Minibinder variants against the sensor histidine kinase RcsC

The target was the sensor histidine kinase RcsC from unclassified Methanosarcinaceae.

Target sequence: MCGIDLGGLIFLGKILLVEDNSMNRELVKDILETFDCDVVGVEDGFKALSLIEKNEFDLILIDINLPKMNGVELAQKIRNSGYKYGKLVALTANECTLSGQRFQDVGFDGHIQKPFQINDFRKKVEKYLS

Starting binder sequence: SEEEIDEEIERELERMLEAGNDSLEAVQRLMDRRPGGKLTARVRAAFREYFRRARELEEAAEAAARQ

All structures and binding changes described here came from a model's predictions, not from measurements.

Trial 1. E58D was predicted to stabilize the complex and became the incumbent. In binder helix 3, Glu58 had rested against target Asn119 and formed a salt bridge with Lys123. The shorter aspartate kept these contacts and also paired with target Arg122, while binder Asp22 and the backbone of Ala54 made new contacts with Asn119. Drawing the carboxylate closer to the helix probably suited this basic patch.

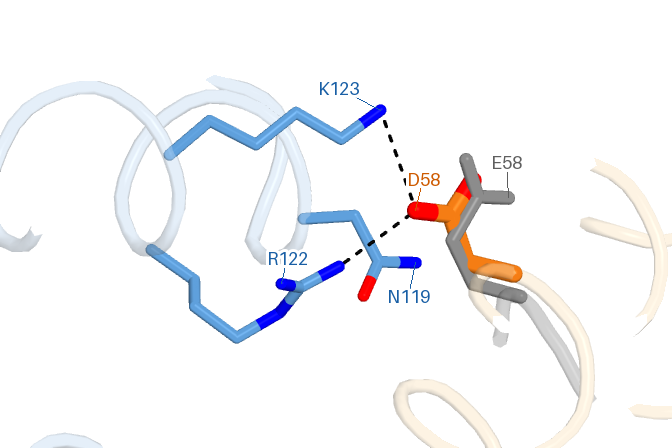
E58D beside target Asn119, Arg122 and Lys123, with the old side chain in gray, the new one in orange and target residues in blue. These views use one predicted model apiece and draw its polar contacts as dashes; some don't hold up in repeat predictions, and the text doesn't count them.

Trial 2. V27L was predicted to destabilize the complex and was dropped. Val27, in binder helix 2, had touched target Leu27, whereas the leucine reached to target Ile118 instead. The contacts just gained with Asn119 disappeared, suggesting that the extra bulk shifted its neighbours even though the side chain remained hydrophobic.

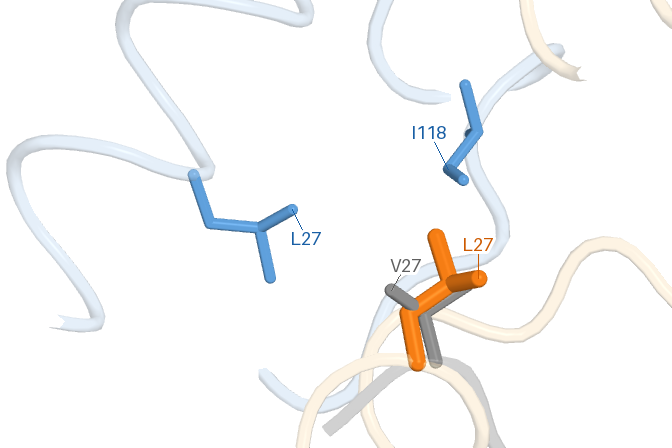
V27L with target Leu27 and Ile118.

Trial 3. With Q28L, the prediction was a less stable complex, so the incumbent stood. Gln28 in binder helix 2 had both lain against target Leu27 and hydrogen-bonded to Asn24. Leucine preserved the nonpolar contact but had no amide to offer Asn24, and that missing hydrogen bond was the likely cost.

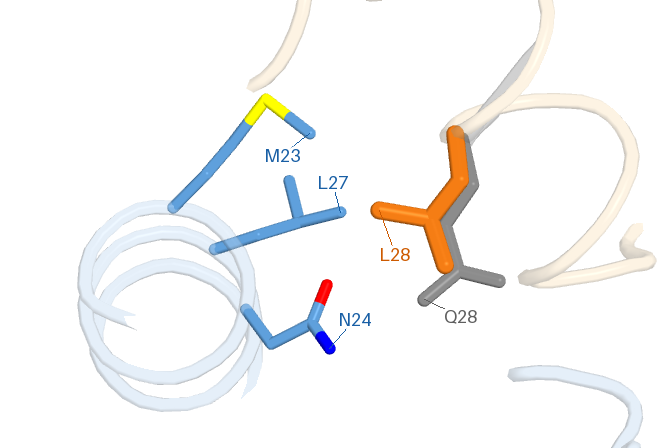
Q28L with target Met23, Asn24 and Leu27.

Trial 4. R52H left predicted stability essentially unchanged and was not carried forward. Arginine and histidine both leaned on target Thr34 from binder helix 3. This contact apparently required neither the full length nor the firm positive charge of arginine.

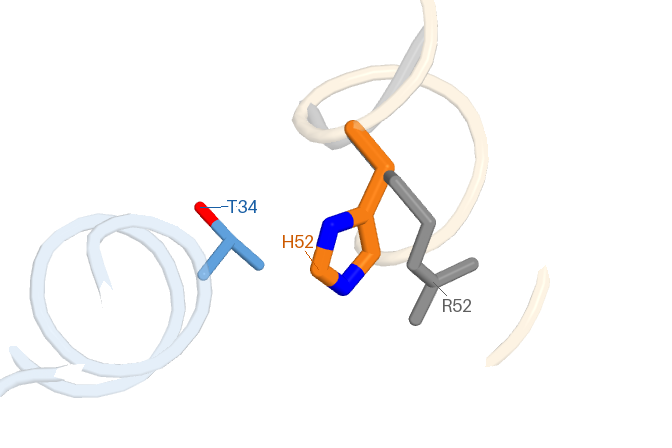
R52H next to target Thr34.

Trial 5. E25Q made no appreciable difference to computed stability, and the incumbent stayed. Glu25 in binder helix 2 had sat against target Pro115, which the glutamine only grazed. Neither the charge nor close contact with the proline seemed to matter much.

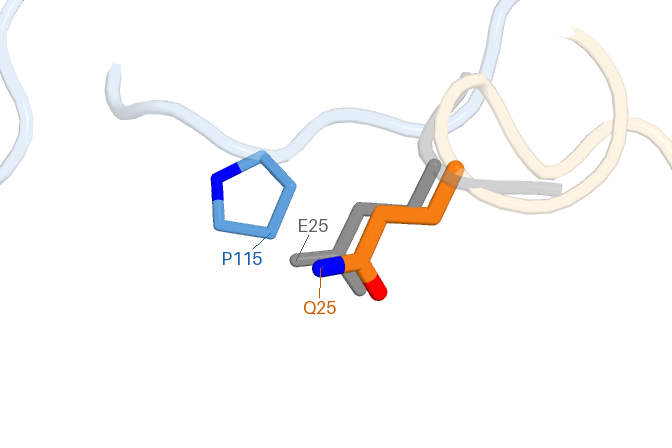
E25Q next to target Pro115.

Trial 6. D22T was predicted to destabilize the complex severely and was rejected. From a binder loop, the Asp22 side chain had hydrogen-bonded to the backbone of target Ile118 and Asn119, and to the Asn119 side chain. Threonine retained the main-chain bond to Ile118 and found a hydrogen bond to Gln117, but lost the carboxylate's network. Its branched side chain may have fitted poorly at the start of this target helix.

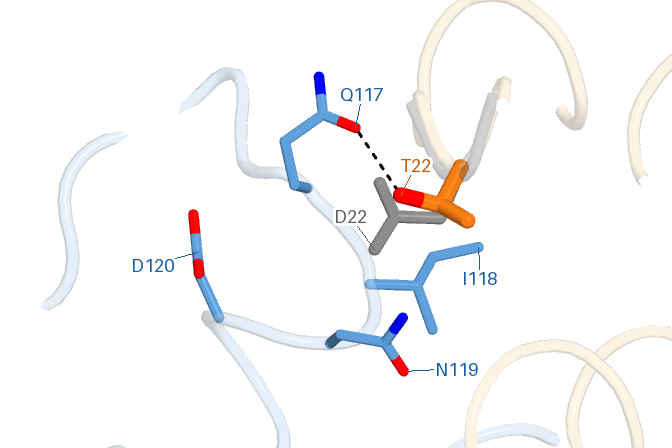
D22T with target Gln117, Ile118, Asn119 and Asp120.

Trial 7. L24F stabilized the complex in the prediction, making E58D+L24F the incumbent. Leu24 in binder helix 2 had contacted target Leu27 and Phe116, with a main-chain hydrogen bond to the latter. Phenylalanine kept all of this and extended to target Val28 and Ile31, so the ring plausibly filled the hydrophobic surface more completely. Nearby, binder Leu39 and Phe47 came against target Leu27 as Phe51 left it.

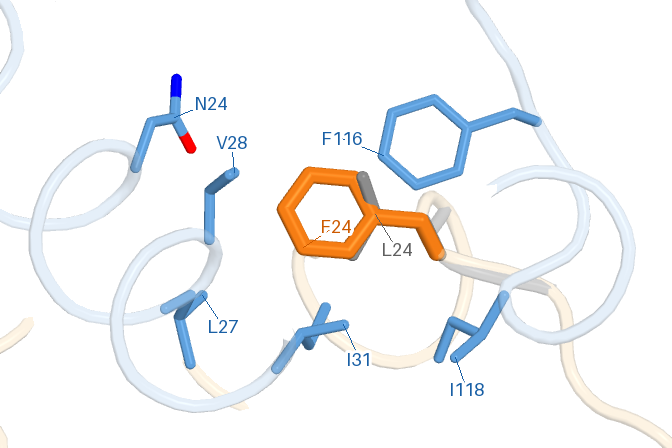
L24F among target Asn24, Leu27, Val28, Ile31, Phe116 and Ile118.

Trial 8. F24D brought a large predicted destabilization, and phenylalanine was retained. The contacts with target Leu27, Val28, Ile31 and Phe116 vanished from this position, and the binder adopted another orientation, with Asp24 hydrogen-bonded to target Asn119. The cost of burying a carboxylate among nonpolar side chains presumably disfavoured the original arrangement.

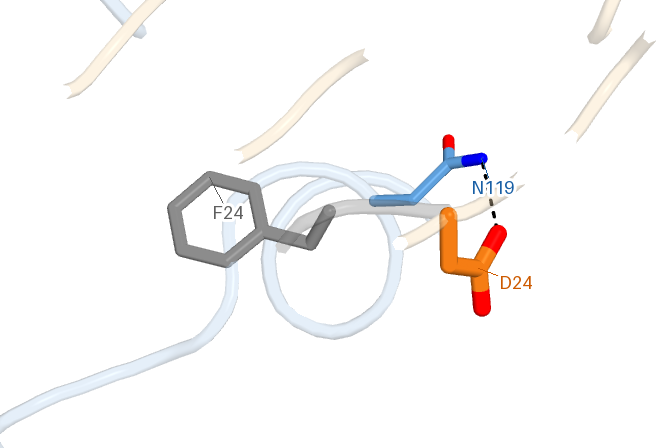
F24D near target Asn119, with the old binder superimposed on the new pose.

Trial 9. R44Y was predicted to destabilize the complex greatly and was discarded. Arg44 in binder helix 3 had formed salt bridges with target Glu26 and Asp30. The tyrosine variant could not be placed reliably on the target, so its contacts could not be interpreted. Losing a positive charge opposite these acids was a reasonable explanation, although the ring's bulk could also have contributed.

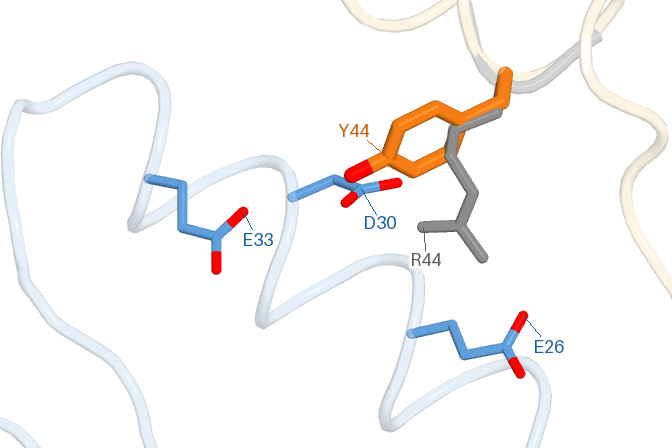
R44Y with target Glu26, Asp30 and Glu33, the variant superimposed on the earlier design's pose.

Trial 10. D22H sharply destabilized the modelled complex, leaving the incumbent in place. Histidine preserved only the main-chain hydrogen bond to target Ile118. Binder Ala54 also lost its bond to Asn119, and Asp58 its salt bridge to Lys123. The imidazole was probably too large to settle where aspartate had met the target backbone.

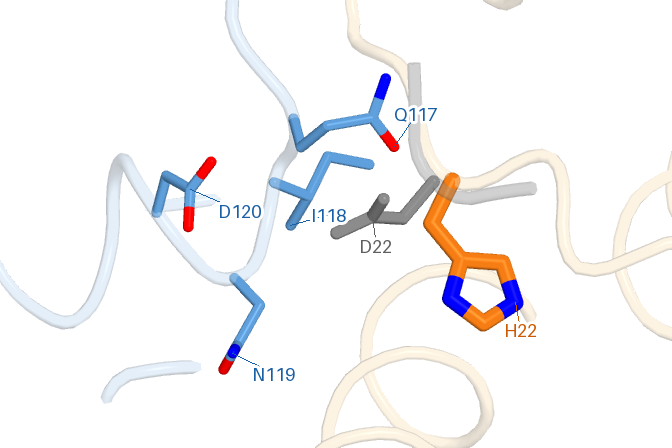
D22H with target Gln117, Ile118, Asn119 and Asp120.

Trial 11. For S23A, the prediction was a far less stable complex, and serine stayed. Ser23 in the binder loop had only brushed target Phe116, Gln117 and Ile118, while alanine made a backbone hydrogen bond to Gln117. Elsewhere, binder Met16 and Asp22 gained contact with Ile118, but Asp22 lost its bond to the Asn119 side chain and Met31 left target Met23. These mixed changes did not readily explain so large an effect, though altered loop geometry was a possibility.

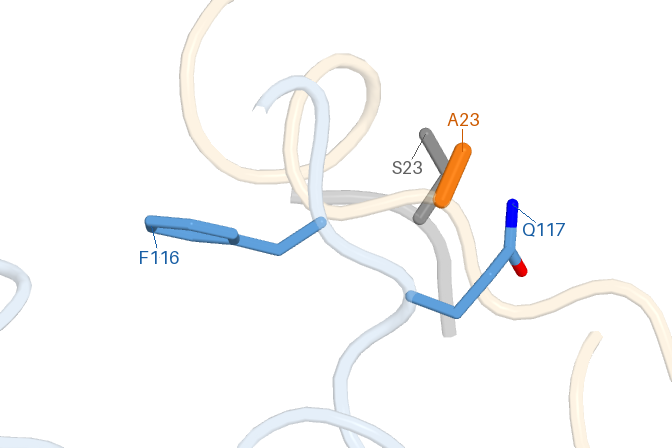
S23A beside target Phe116 and Gln117.

Trial 12. F51L was predicted to stabilize the complex, and E58D+L24F+F51L became the incumbent. Phe51 in binder helix 3 had contacted target Asp30, Ile31, Thr34 and Ile118. Leucine gave up only the charged Asp30. Around it, binder Asp22 gained packing against Ile118 while losing a hydrogen bond to Asn119, and Leu39 moved from target Glu26 to Met23. The smaller side chain may have let the surfaces settle together more comfortably.

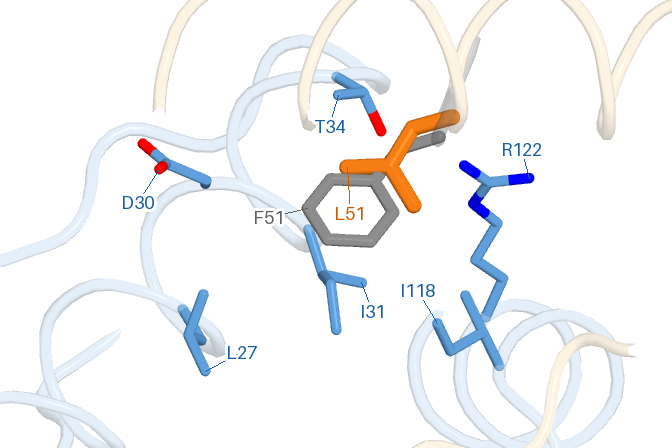
F51L among target Leu27, Asp30, Ile31, Thr34, Ile118 and Arg122.

Trial 13. M31E strongly destabilized the predicted complex and was not kept. Met31 in binder helix 2 had lain across target Met23 and Leu27, and glutamate touched the same residues, although binder Arg44 lost its packing against Glu26. The penalty most likely came from chemistry, since a charge now occupied a greasy site where it would be poorly hydrated.

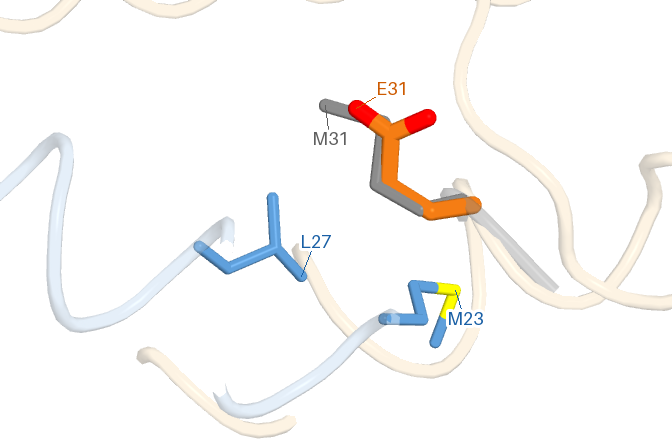
M31E with target Met23 and Leu27.

Trial 14. E62K was predicted neither to stabilize nor to destabilize the complex appreciably, so the incumbent held. Glu62, late in binder helix 3, had formed a salt bridge with target Lys123. Lysine instead put a positive charge near Arg122 and Lys123. Tolerance of this reversal suggested a peripheral site where flexible side chains and water could soften the repulsion.

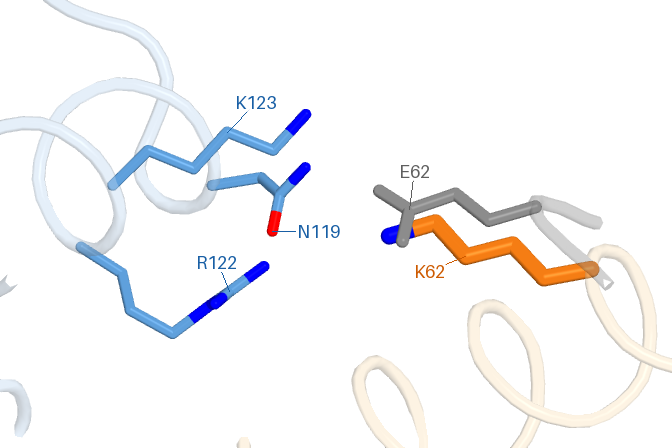
E62K with target Asn119, Arg122 and Lys123.

Trial 15. S23N had little effect on predicted stability and was set aside. Like serine, asparagine made only glancing contact with target Phe116 and Gln117. Taken with the alanine result, this hinted that the binder loop benefited from a small polar residue, perhaps to maintain its own shape.

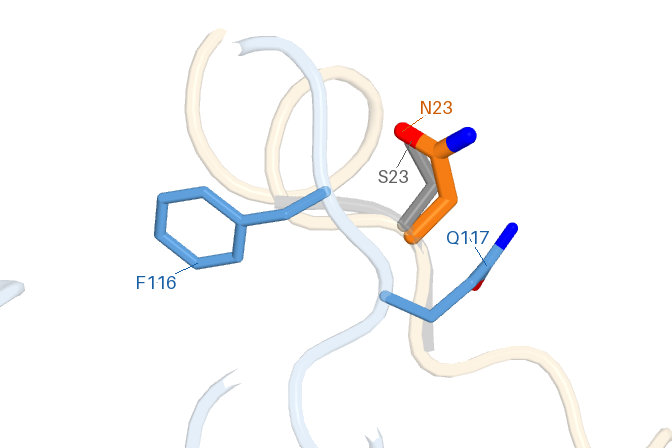
S23N beside target Phe116 and Gln117.

Trial 16. After R55N, computed stability was about the same, and arginine was retained. Arg55 in binder helix 3 had hydrogen-bonded to the backbone of target Thr34 and lain alongside Arg122. Asparagine stayed against Arg122 and hydrogen-bonded to it instead, while binder Phe24 gained contact with Ile118. The gains and losses apparently balanced.

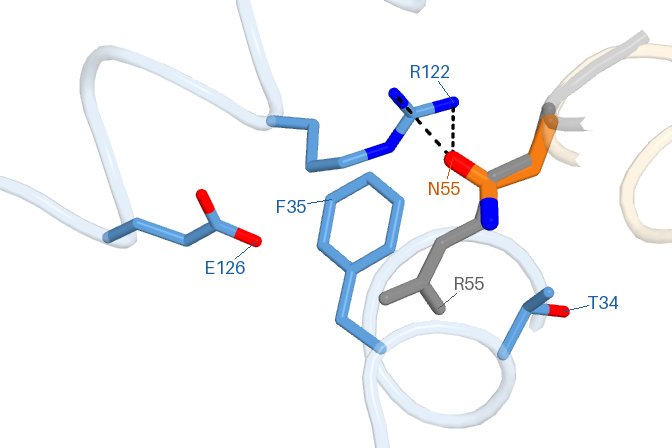
R55N with target Thr34, Phe35, Arg122 and Glu126.

Trial 17. D22S was predicted to be roughly neutral and did not displace the incumbent. Serine kept the main-chain bond to target Ile118, hydrogen-bonded to Gln117 and nestled against Ile118 and Asn119. Binder Phe24 also reached Ile118, and Asp58 paired with Lys123. Threonine had made similar hydrogen bonds without that packing, so a small, unbranched shape may have mattered more than charge, although these replacements were made on different incumbents.

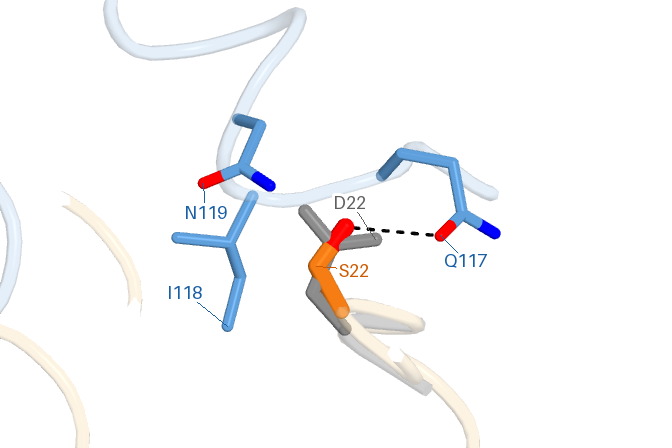
D22S with target Gln117, Ile118 and Asn119.

Trial 18. L39F was predicted to destabilize the complex and was rejected. Leu39, in the loop between binder helices 2 and 3, had covered target Met23 and Leu27. Phenylalanine added contact with Glu26, while binder Arg44 exchanged its packing against that residue for a salt bridge. The contacts offered no clear reason for the decline.

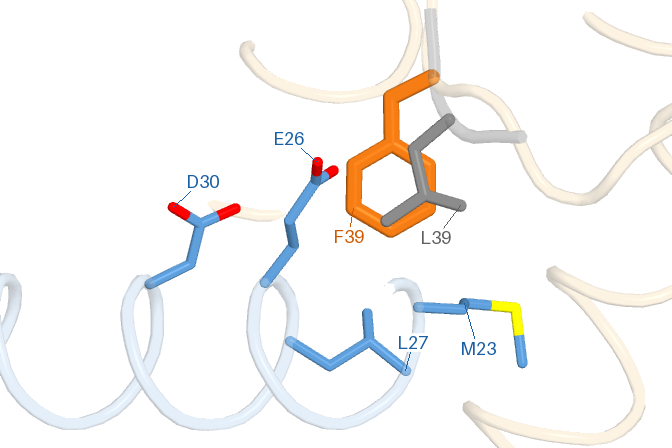
L39F with target Met23, Glu26, Leu27 and Asp30.

The best design overall was E58D+L24F+F51L. Its interface was modelled with confidence, and its complex was predicted to be far more stable than that of the starting binder.

Final binder sequence: SEEEIDEEIERELERMLEAGNDSFEAVQRLMDRRPGGKLTARVRAAFREYLRRARELDEAAEAAARQ

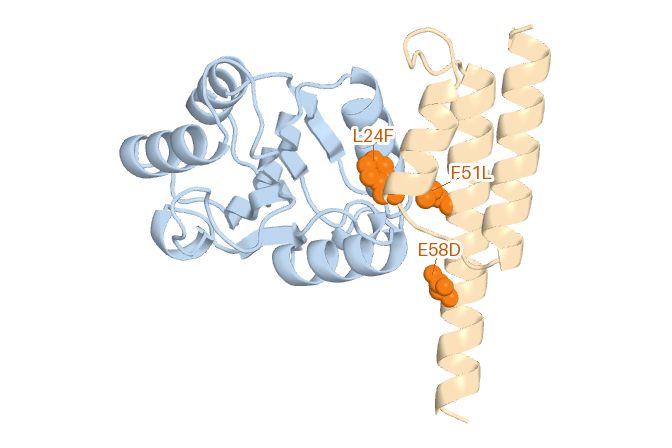
The whole final complex, with the target in pale blue, the binder in pale orange and the side chains that differ from the start as orange spheres.

The predictions favoured a binder that covered target Met23, Leu27, Val28, Ile31, Phe116 and Ile118 with nonpolar side chains of well-matched size. On the binder, that meant phenylalanine at 24, valine at 27, methionine at 31 and leucine at 39 and 51, alongside Phe47, which was never varied. Extra bulk helped at 24 but was disfavoured at 27, 39 and 51, and an acid at 24 or 31 carried a heavy predicted penalty.

Around this core, the predictions favoured aspartate or serine at binder position 22, against target Gln117 to Asn119, and argued against threonine or histidine there. They also favoured serine or asparagine over alanine at 23, a hydrogen-bonding glutamine over leucine at 28, and arginine over tyrosine at 44, facing target Glu26 and Asp30. Aspartate was preferred to glutamate at 58, though in the final model it kept its contact with target Asn119 without the earlier salt bridges. Binder positions 25, 52, 55 and 62 each tolerated the replacement tried, making them the likeliest places to vary a design without weakening predicted binding.